Substitutions in a minibinder directed at a carboxymethylenebutenolidase

The target, carboxymethylenebutenolidase from Nonomuraea: MPVREVRIPLPDGAALAATLALPEGAAPVSGWPGVVVVHEIYGVEPDMLDVVRSFAEHGYAAVLPDLYSHGSRVRCLARALHQLATGRPGGPAADLDVTRRWLAGREEIDGGRLGVIGFCMGGGFALAYAAGAPPGVRAASVNYGAVPRRQEELSSVCPVVASYGGRDQGFRAHGSRLREHLRALGIDHDVTVYQEAGHSFMTDGHHPIAGLALFPLRHGLVRPAADDAWRRTFAFFDRYVAGQGVTGSAPPGTEPA

The starting binder, 63 residues long: MVLYFYFDDDDGYIKIIVHLPDEGTLIAYYNKNTDVVYIIYIDKDGNHTYFYFDDDDDLVERR

A model of the two together, with the target as the first chain:
Amino acid sequence: MPVREVRIPLPDGAALAATLALPEGAAPVSGWPGVVVVHEIYGVEPDMLDVVRSFAEHGYAAVLPDLYSHGSRVRCLARALHQLATGRPGGPAADLDVTRRWLAGREEIDGGRLGVIGFCMGGGFALAYAAGAPPGVRAASVNYGAVPRRQEELSSVCPVVASYGGRDQGFRAHGSRLREHLRALGIDHDVTVYQEAGHSFMTDGHHPIAGLALFPLRHGLVRPAADDAWRRTFAFFDRYVAGQGVTGSAPPGTEPA
Amino acid sequence: MVLYFYFDDDDGYIKIIVHLPDEGTLIAYYNKNTDVVYIIYIDKDGNHTYFYFDDDDDLVERR
């Protein structure tokens, strides 16, 4: 699937760089479902482009904003590090909402059928963004990302599919935390911890990471876990985003079986 | 980009070092007790820029 570089207009007159991929063929009359892809701390890398292509191959219009392209790259990274550490909303969340609005405003896209997916840093950002209940976002995919300690921060989140590695010392406890928060809030979810996987196990081609002894990363692709995590992710998005409610004309809010 | 994580759970601090081969290095310190983030940017020439965040979480820099 070919990808296209696009520029998303920002309110301040600048533009956010992004990568777009569309499914093959003519759009359905109601439009394609859409997905906002949120990259790792490394930025836009080949593995994130492969994610964009995979969603397009599965019938989703996918957009990947470059969160480091809103002005100075160094300042963007500083803001991203601040929000990663504190969990407070800010520049990345605003850029994700501009991206959602842009995607939803396209003629070929059904703005009422959107998902958000993120990895590592982007997993945390995707979860925090979805917790704000942005219009049209029907599911979030949270992969080895930070989860807030207080469950009430997720009280308005859409259904969540999430994947964590059991060998990921930094984030493995976040999987259990997310599952318990969503269970307690009565929110539909599929949270899976893969005991043989570490960090960033769903994609290939990552840079080497030199870790400290206190926080070793089992970093990189673990294919059996990745295959299952992707299967669960697409099944979840097919259910909640692409939706029996859209294709079957079911009333809004009907739980797909 | 090359990334190092350092966690010191006893002191409640997190340190993240990001090497940007063409631009320089960022070093972020996060104090879990005060919820304060402090960032140093060291450019290719060795010049230091200090980033901090005010009460409204707006980025402020000093040279």

The binder lays its β-strands against a target helix. That helix offers nonpolar side chains (Val74, Leu77, Ala78, Leu81) bordered by arginines (Arg73, Arg75, Arg79, and Arg88 in the following loop). The binder's N-terminal end reaches a neighbouring patch around target Ile41, Tyr42 and Leu217. All structures and binding outcomes here are computed, and none comes from an assay. Each step modifies the parent sequence, meaning the best design up to that point.

Step 1. Grafting p.Phe5Tyr/p.Val18Leu onto the starting binder improves its predicted grip. In strand 1, Tyr5 keeps phenylalanine's contact with target Leu217, adds Leu84 and Leu214, and forms a backbone hydrogen bond with Ala213. In strand 2, Leu18 meets target Leu77 and Leu81, as valine did. Fuller nonpolar packing may explain the gain, though neither substitution is tested alone. The variant becomes the parent sequence.

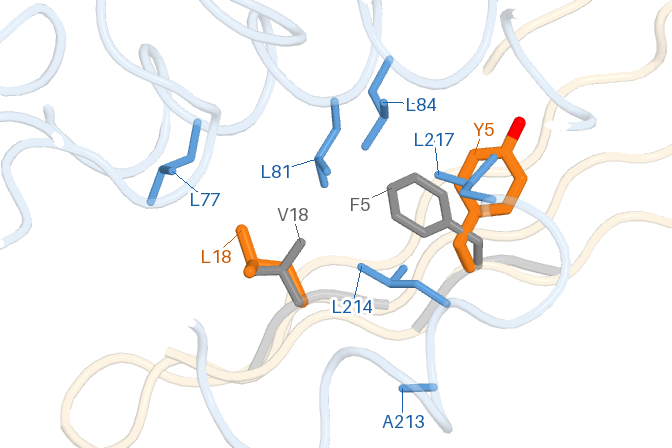
Substitutions p.Phe5Tyr/p.Val18Leu near target Leu77, Leu81, Leu84 and Leu217, with old side chains gray, new ones orange and target residues blue. Only one of the repeated predictions is pictured each time, with dashes for its possible hydrogen bonds; the text counts only contacts that most of the models share.

Step 2. With p.Leu26Val, the binder is predicted to be on par with the parent sequence. The shorter side chain in strand 3 retains target Leu81 but loses Leu77, while contacts near the binder's N-terminus rearrange. A smaller nonpolar residue seems tolerable here, but the parent is kept.

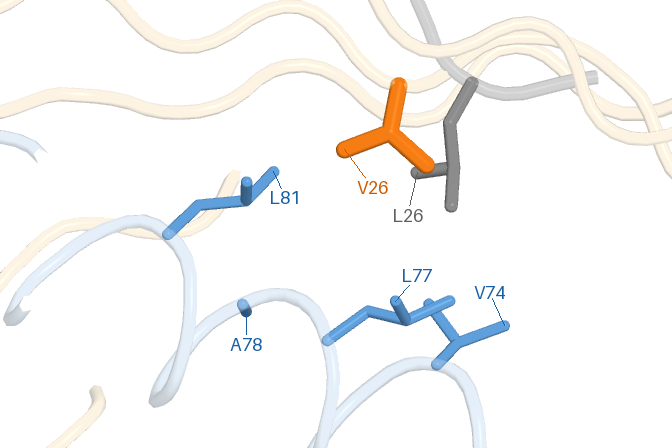
Substitution p.Leu26Val beside target Val74, Leu77, Ala78 and Leu81.

Step 3. The p.Glu23Arg/p.Phe53Leu variant performs worse than the parent sequence in the prediction. Binder Glu23 loses its salt bridge to target Arg73, and the arginine replacing it brings like charge while only grazing Val74. In strand 5, Leu53 keeps target His82 but gives up phenylalanine's contact with Arg79. Either change could be responsible, and both are discarded.

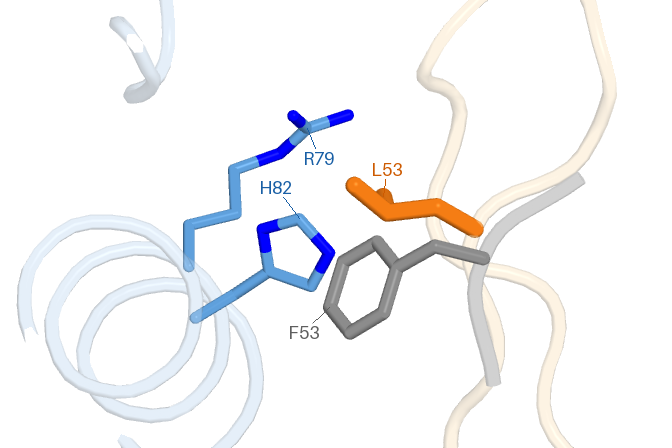
Substitution p.Phe53Leu near target Arg79 and His82, with the old binder superimposed on the new pose.

Step 4. If p.Val2Tyr/p.Ile14Trp/p.Ile39Asn/p.Leu59Glu is applied, binding is expected to stay about level. Binder Tyr2 and Trp14 turn glancing contacts into packing on target Pro208 and Ala85, respectively. Asn39 gives up isoleucine's packing on target Ala78, Leu81 and His82, while Glu59 forms a salt bridge with Arg75 but loses Arg79. The binder also shifts position. Gains and losses may cancel, and the parent stays.

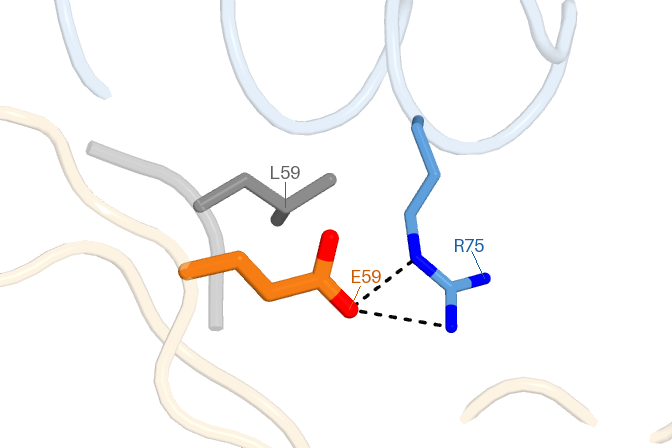
Substitution p.Leu59Glu beside target Arg75, with the old binder superimposed on the new pose.

Step 5. The binder carrying p.Leu3Val/p.Lys32Glu/p.Val37Leu/p.Tyr41Phe outperforms the parent sequence in modelled binding. Val3 keeps target Ile41, exchanges Leu214 for Tyr42, and makes a backbone hydrogen bond with Ala210. Binder Glu32, in a loop, only brushes target Arg149, though its charge suits that neighbour better than lysine's. In strand 4, Leu37 holds target His82 but loses Thr86, and Phe41 meets Val74 as tyrosine did. Their contributions cannot be separated, and all four are carried forward.

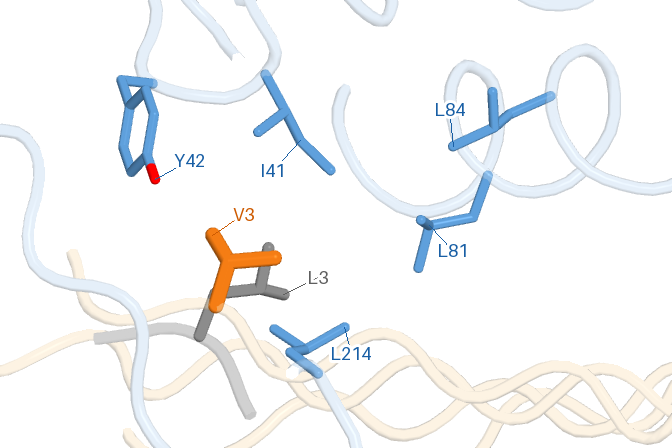
Substitution p.Leu3Val with target Ile41, Tyr42, Leu81, Leu84 and Leu214.

Step 6. Following p.Leu18Tyr/p.Phe53Leu, predicted affinity decreases sharply. Binder Tyr18 gains a hydrogen bond to the backbone of target Ile41 and still packs on Ile41 and Leu77, but it loses Leu81. Leu53 again fails to reach target Arg79. The new hydrogen bond apparently cannot make up for the lost packing, and the parent is retained.

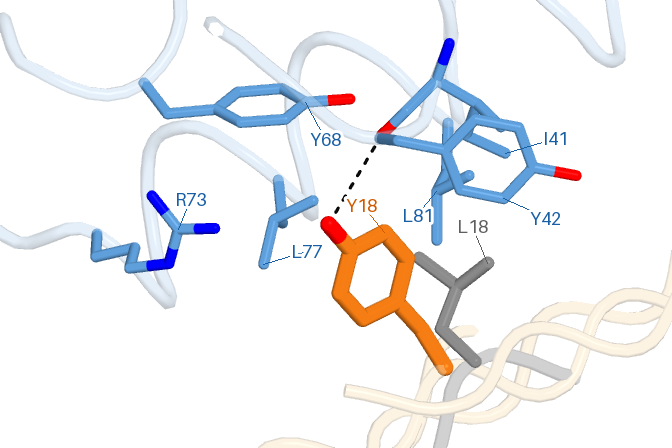
Substitution p.Leu18Tyr among target Ile41, Tyr42, Leu77 and Leu81.

Step 7. Introducing p.Val2Glu leaves the predicted grip essentially unchanged. Neither valine nor glutamate makes a persistent target contact here, which probably explains why the charge is tolerated. The substitution is not kept.

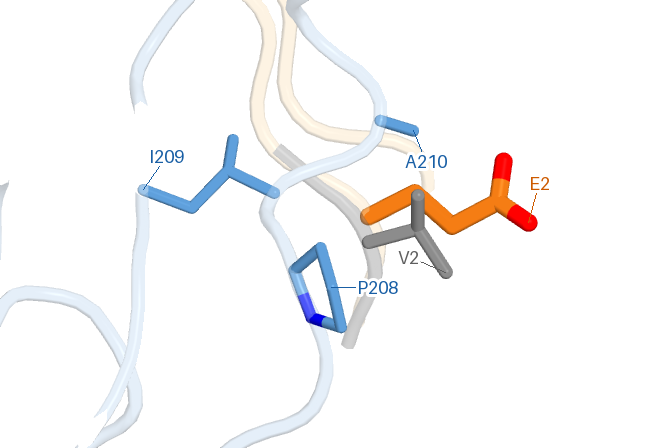
Substitution p.Val2Glu near target Pro208, Ile209 and Ala210.

Step 8. With p.Val3Asp, the design is predicted to be a far poorer binder than the parent sequence. Packing on target Ile41 and Tyr42 disappears, the backbone hydrogen bond to Ala210 gives way to a faint contact, and the binder moves. Unlike its neighbour, position 3 faces nonpolar surface, where a carboxylate would likely shed water without finding a partner. Valine stays.

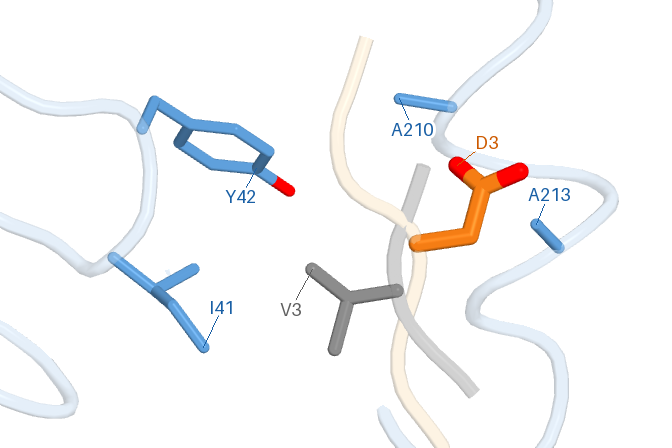
Substitution p.Val3Asp near target Ile41, Tyr42, Ala210 and Ala213.

Step 9. The p.Phe41Tyr/p.Phe51Tyr variant performs on par with the parent sequence in the computation. Both binder rings still rest on target Val74, and Tyr51 keeps Ala78 and adds Arg75, although a few contacts elsewhere lapse. There appears to be room for the hydroxyl groups but no net benefit, so the parent is unchanged.

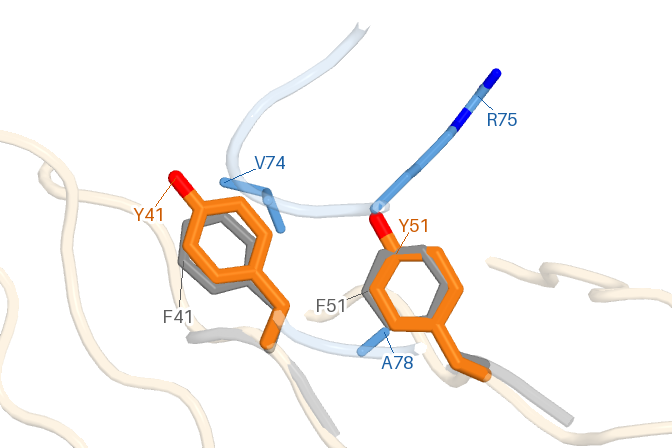
Substitutions p.Phe41Tyr/p.Phe51Tyr against target Val74, Arg75 and Ala78.

Step 10. If p.Tyr4Glu/p.Leu26Met/p.Asp57Gly is applied, binding is expected to rise. Binder Met26 spans target Val74, Leu77, Ala78 and Leu81, where leucine reached only the leucines. Glu4 preserves the contact with target Ala210, while Gly57 gives up a salt bridge to Arg88 and most contact with His82. The flexible methionine may fit the helix face better, although its effect is not isolated. This variant becomes the parent sequence.

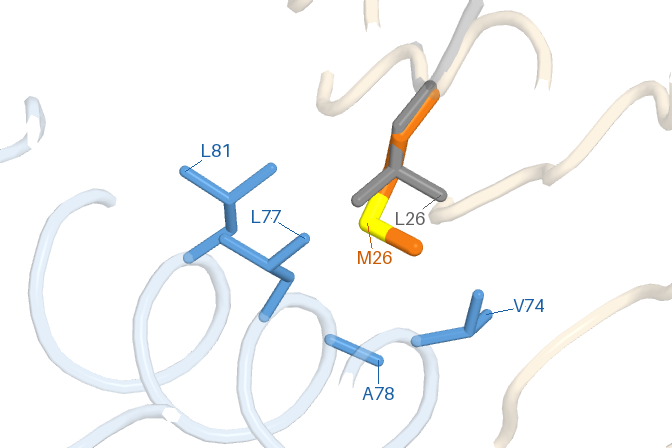
Substitution p.Leu26Met against target Val74, Leu77, Ala78 and Leu81.

Step 11. The binder carrying p.Leu20Ile/p.Met26Gly/p.Phe53Leu falls far below the parent sequence in modelled binding. Gly26 has no side chain to cover the target helix, Ile20 only skims Leu77, and Leu53 loses Arg79. Packing is thus stripped from several places at once, and glycine may also destabilize the strand. None of the three is kept.

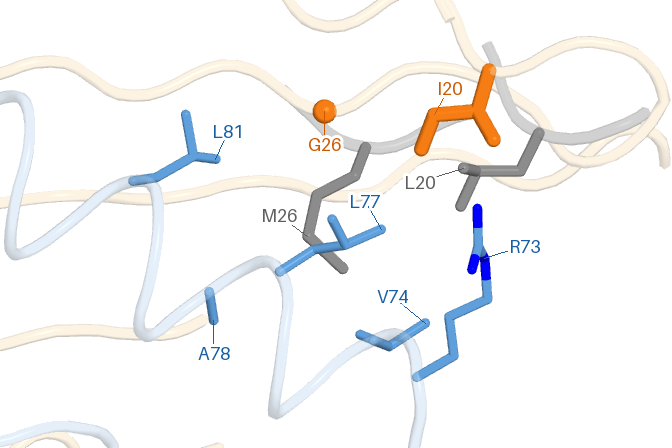
Substitutions p.Leu20Ile/p.Met26Gly near target Arg73, Val74, Leu77, Ala78 and Leu81.

Step 12. Following p.Ile39Phe/p.Phe51Tyr, computed affinity drops steeply. Binder Phe39 keeps target Ala78 but trades His82 for Leu81, and Tyr51 loses Ala78. Strand 1 also loses contacts with target Gln169, Gly170 and Phe171. Since Tyr51 is tolerated in step 9, crowding by the ring at position 39 is the likelier cause, though the pairing may matter. The parent stays.

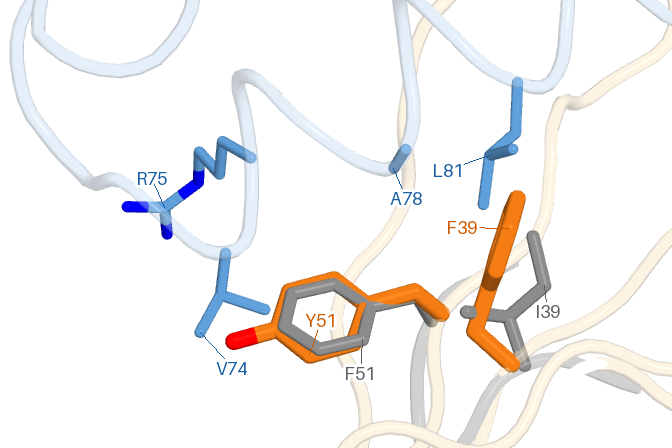
Substitutions p.Ile39Phe/p.Phe51Tyr near target Val74, Ala78 and Leu81, with the old binder superimposed on the new pose.

Step 13. Grafting p.Tyr6Phe/p.Met26Arg onto the parent sequence greatly loosens its predicted grip. The variant cannot be placed reliably, so its contacts are unknown. In the parent, Tyr6 lies on target Gly211 and Ala213, and Met26 covers the nonpolar helix face. A charge on that face seems more disruptive than a missing hydroxyl, but the two are not separated. Both are dropped.

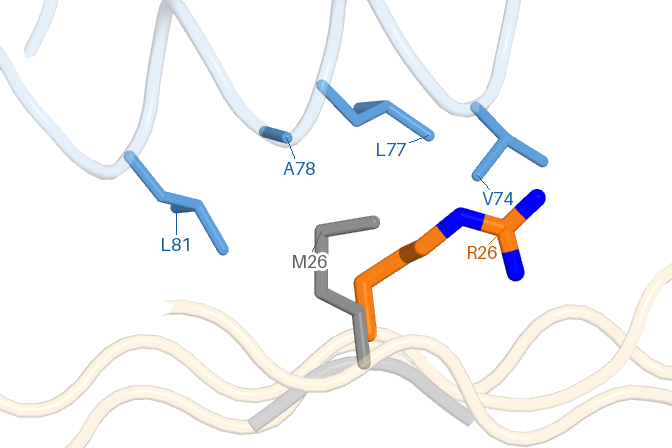
Substitution p.Met26Arg near target Val74, Leu77, Ala78 and Leu81, with the variant superimposed on the parent's pose.

Step 14. With p.Leu18Asp/p.Ala28Val/p.Phe51Met, the design is predicted to bind far more poorly, and no dependable arrangement of the complex emerges. Asp18 would put a charge where leucine meets target Ile41 and Leu81. Val28 would add bulk against Leu81, and Met51 removes the ring lying on Val74 and Ala78. The buried charge is a plausible but unproven cause. The parent is retained.

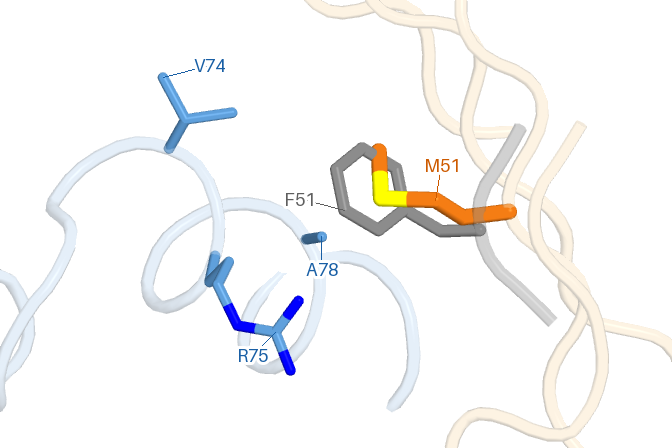
Substitution p.Phe51Met near target Val74, Arg75 and Ala78, with the variant superimposed on the parent's pose.

Step 15. The p.Leu59Met variant performs better than the parent sequence in the prediction. In strand 6, methionine packs on target Arg75 and Arg79 just as leucine did, so the contacts alone do not explain the gain. An unbranched chain may settle more easily along the arginines' hydrocarbon stems. Met59 is carried forward.

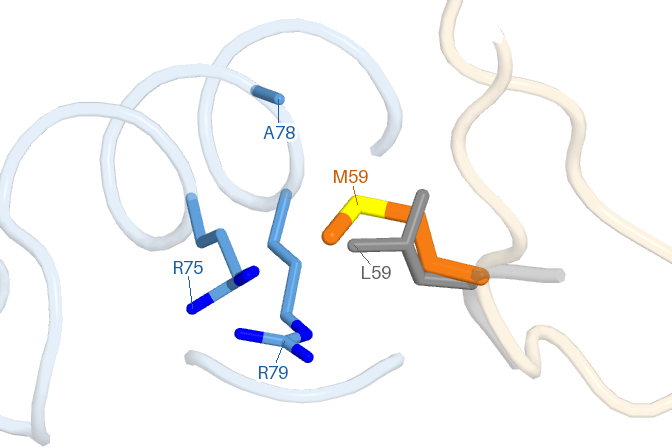
Substitution p.Leu59Met beside target Arg75, Ala78 and Arg79.

Step 16. If p.Glu61Ala is applied, binding is expected to fall sharply. The salt bridge to target Arg75 is lost, alanine makes no lasting contact, and the binder shifts. Because this substitution stands alone, it suggests that the charge pair anchors strand 6. Glu61 stays.

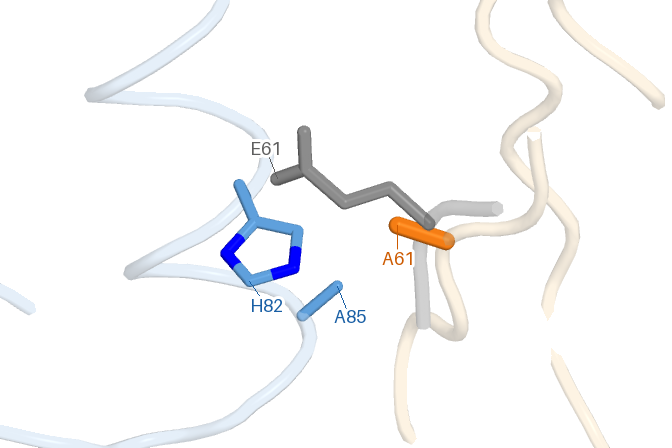
Substitution p.Glu61Ala with target His82 and Ala85, the old binder superimposed on the new pose.

Step 17. The binder carrying p.Met26Arg/p.Ala28Val/p.Phe51Tyr falls well short of the parent sequence in modelled binding, and its placement is uncertain. The replaced residues cover target Val74, Leu77, Ala78 and Leu81 in the parent. Arg26 recurs from step 13 and Val28 from step 14, so charge on the nonpolar face, crowding at Leu81, or both may be at work. The variant is discarded.

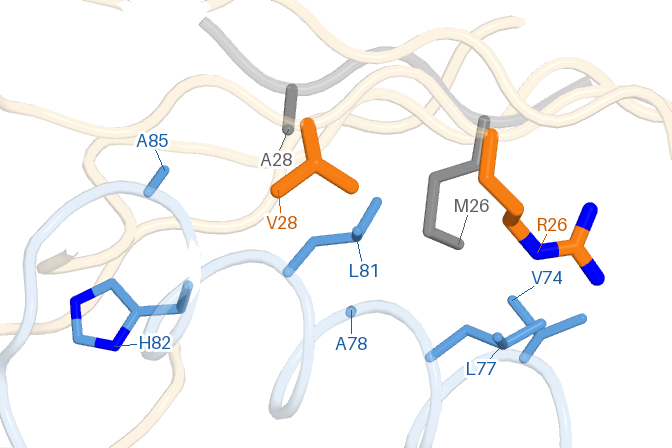
Substitutions p.Met26Arg/p.Ala28Val along the target helix from Val74 to Ala85, with the variant superimposed on the parent's pose.

Step 18. Following p.Glu23Ile, predicted affinity is roughly maintained. The salt bridge with target Arg73 disappears, and isoleucine only brushes Arg73 and Val74. This charge pair therefore seems dispensable, which suggests that the loss in step 3 owes more to the added positive charge or to binder Leu53. The parent is kept.

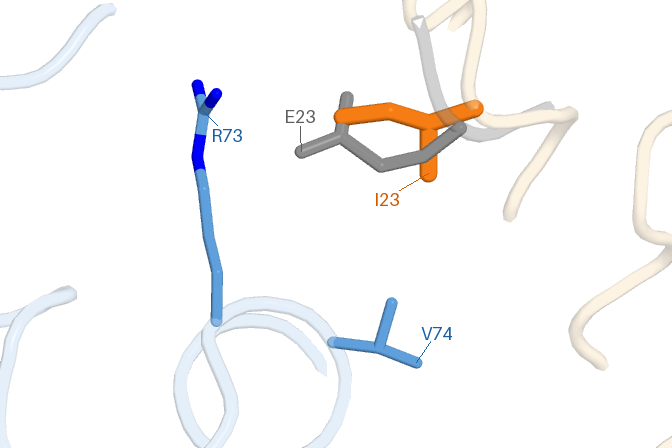
Substitution p.Glu23Ile beside target Arg73 and Val74.

The best design overall combines the substitutions of steps 1, 5, 10 and 15. It is predicted to bind far better than the starting binder, with a confidently modelled interface.

Its sequence is: MVVEYYFDDDDGYIKIILHLPDEGTMIAYYNENTDVLYIIFIDKDGNHTYFYFDDDGDMVERR

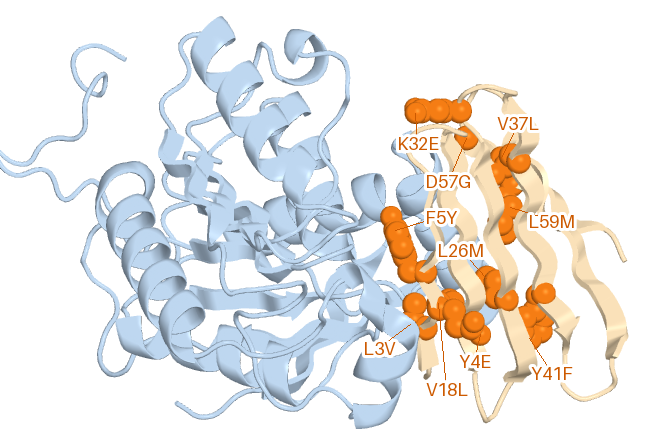
The whole final complex, with the target pale blue, the binder pale orange and side chains that differ from the start as orange spheres.

Against this target, the predictions favor a nonpolar sheet covering Val74, Leu77, Ala78 and Leu81 of the helix. The binder supplies it with leucine at 18 and 20, methionine at 26, a small alanine at 28, isoleucine at 39, and aromatic rings at 41 and 51. On the neighbouring patch, they favor a compact nonpolar residue at binder position 3, against target Ile41 and Tyr42, with Tyr5 reaching Phe171 and Leu217.

Along the target's arginines, the predictions favor Phe53 on Arg79 and His82, Met59 across Arg75 and Arg79, and especially Glu61 paired with Arg75. Binder Glu32 and Asp35 also pair with target Arg149 and Arg88, though their separate worth is untested. Positions 2 and 23 allow more freedom.

The clearest changes to avoid are aspartate at binder position 3 and removal of Glu61. Aspartate or tyrosine at 18, glycine or arginine at 26, valine at 28, phenylalanine at 39 and leucine at 53 also appear only in variants predicted to bind worse, although always alongside other substitutions.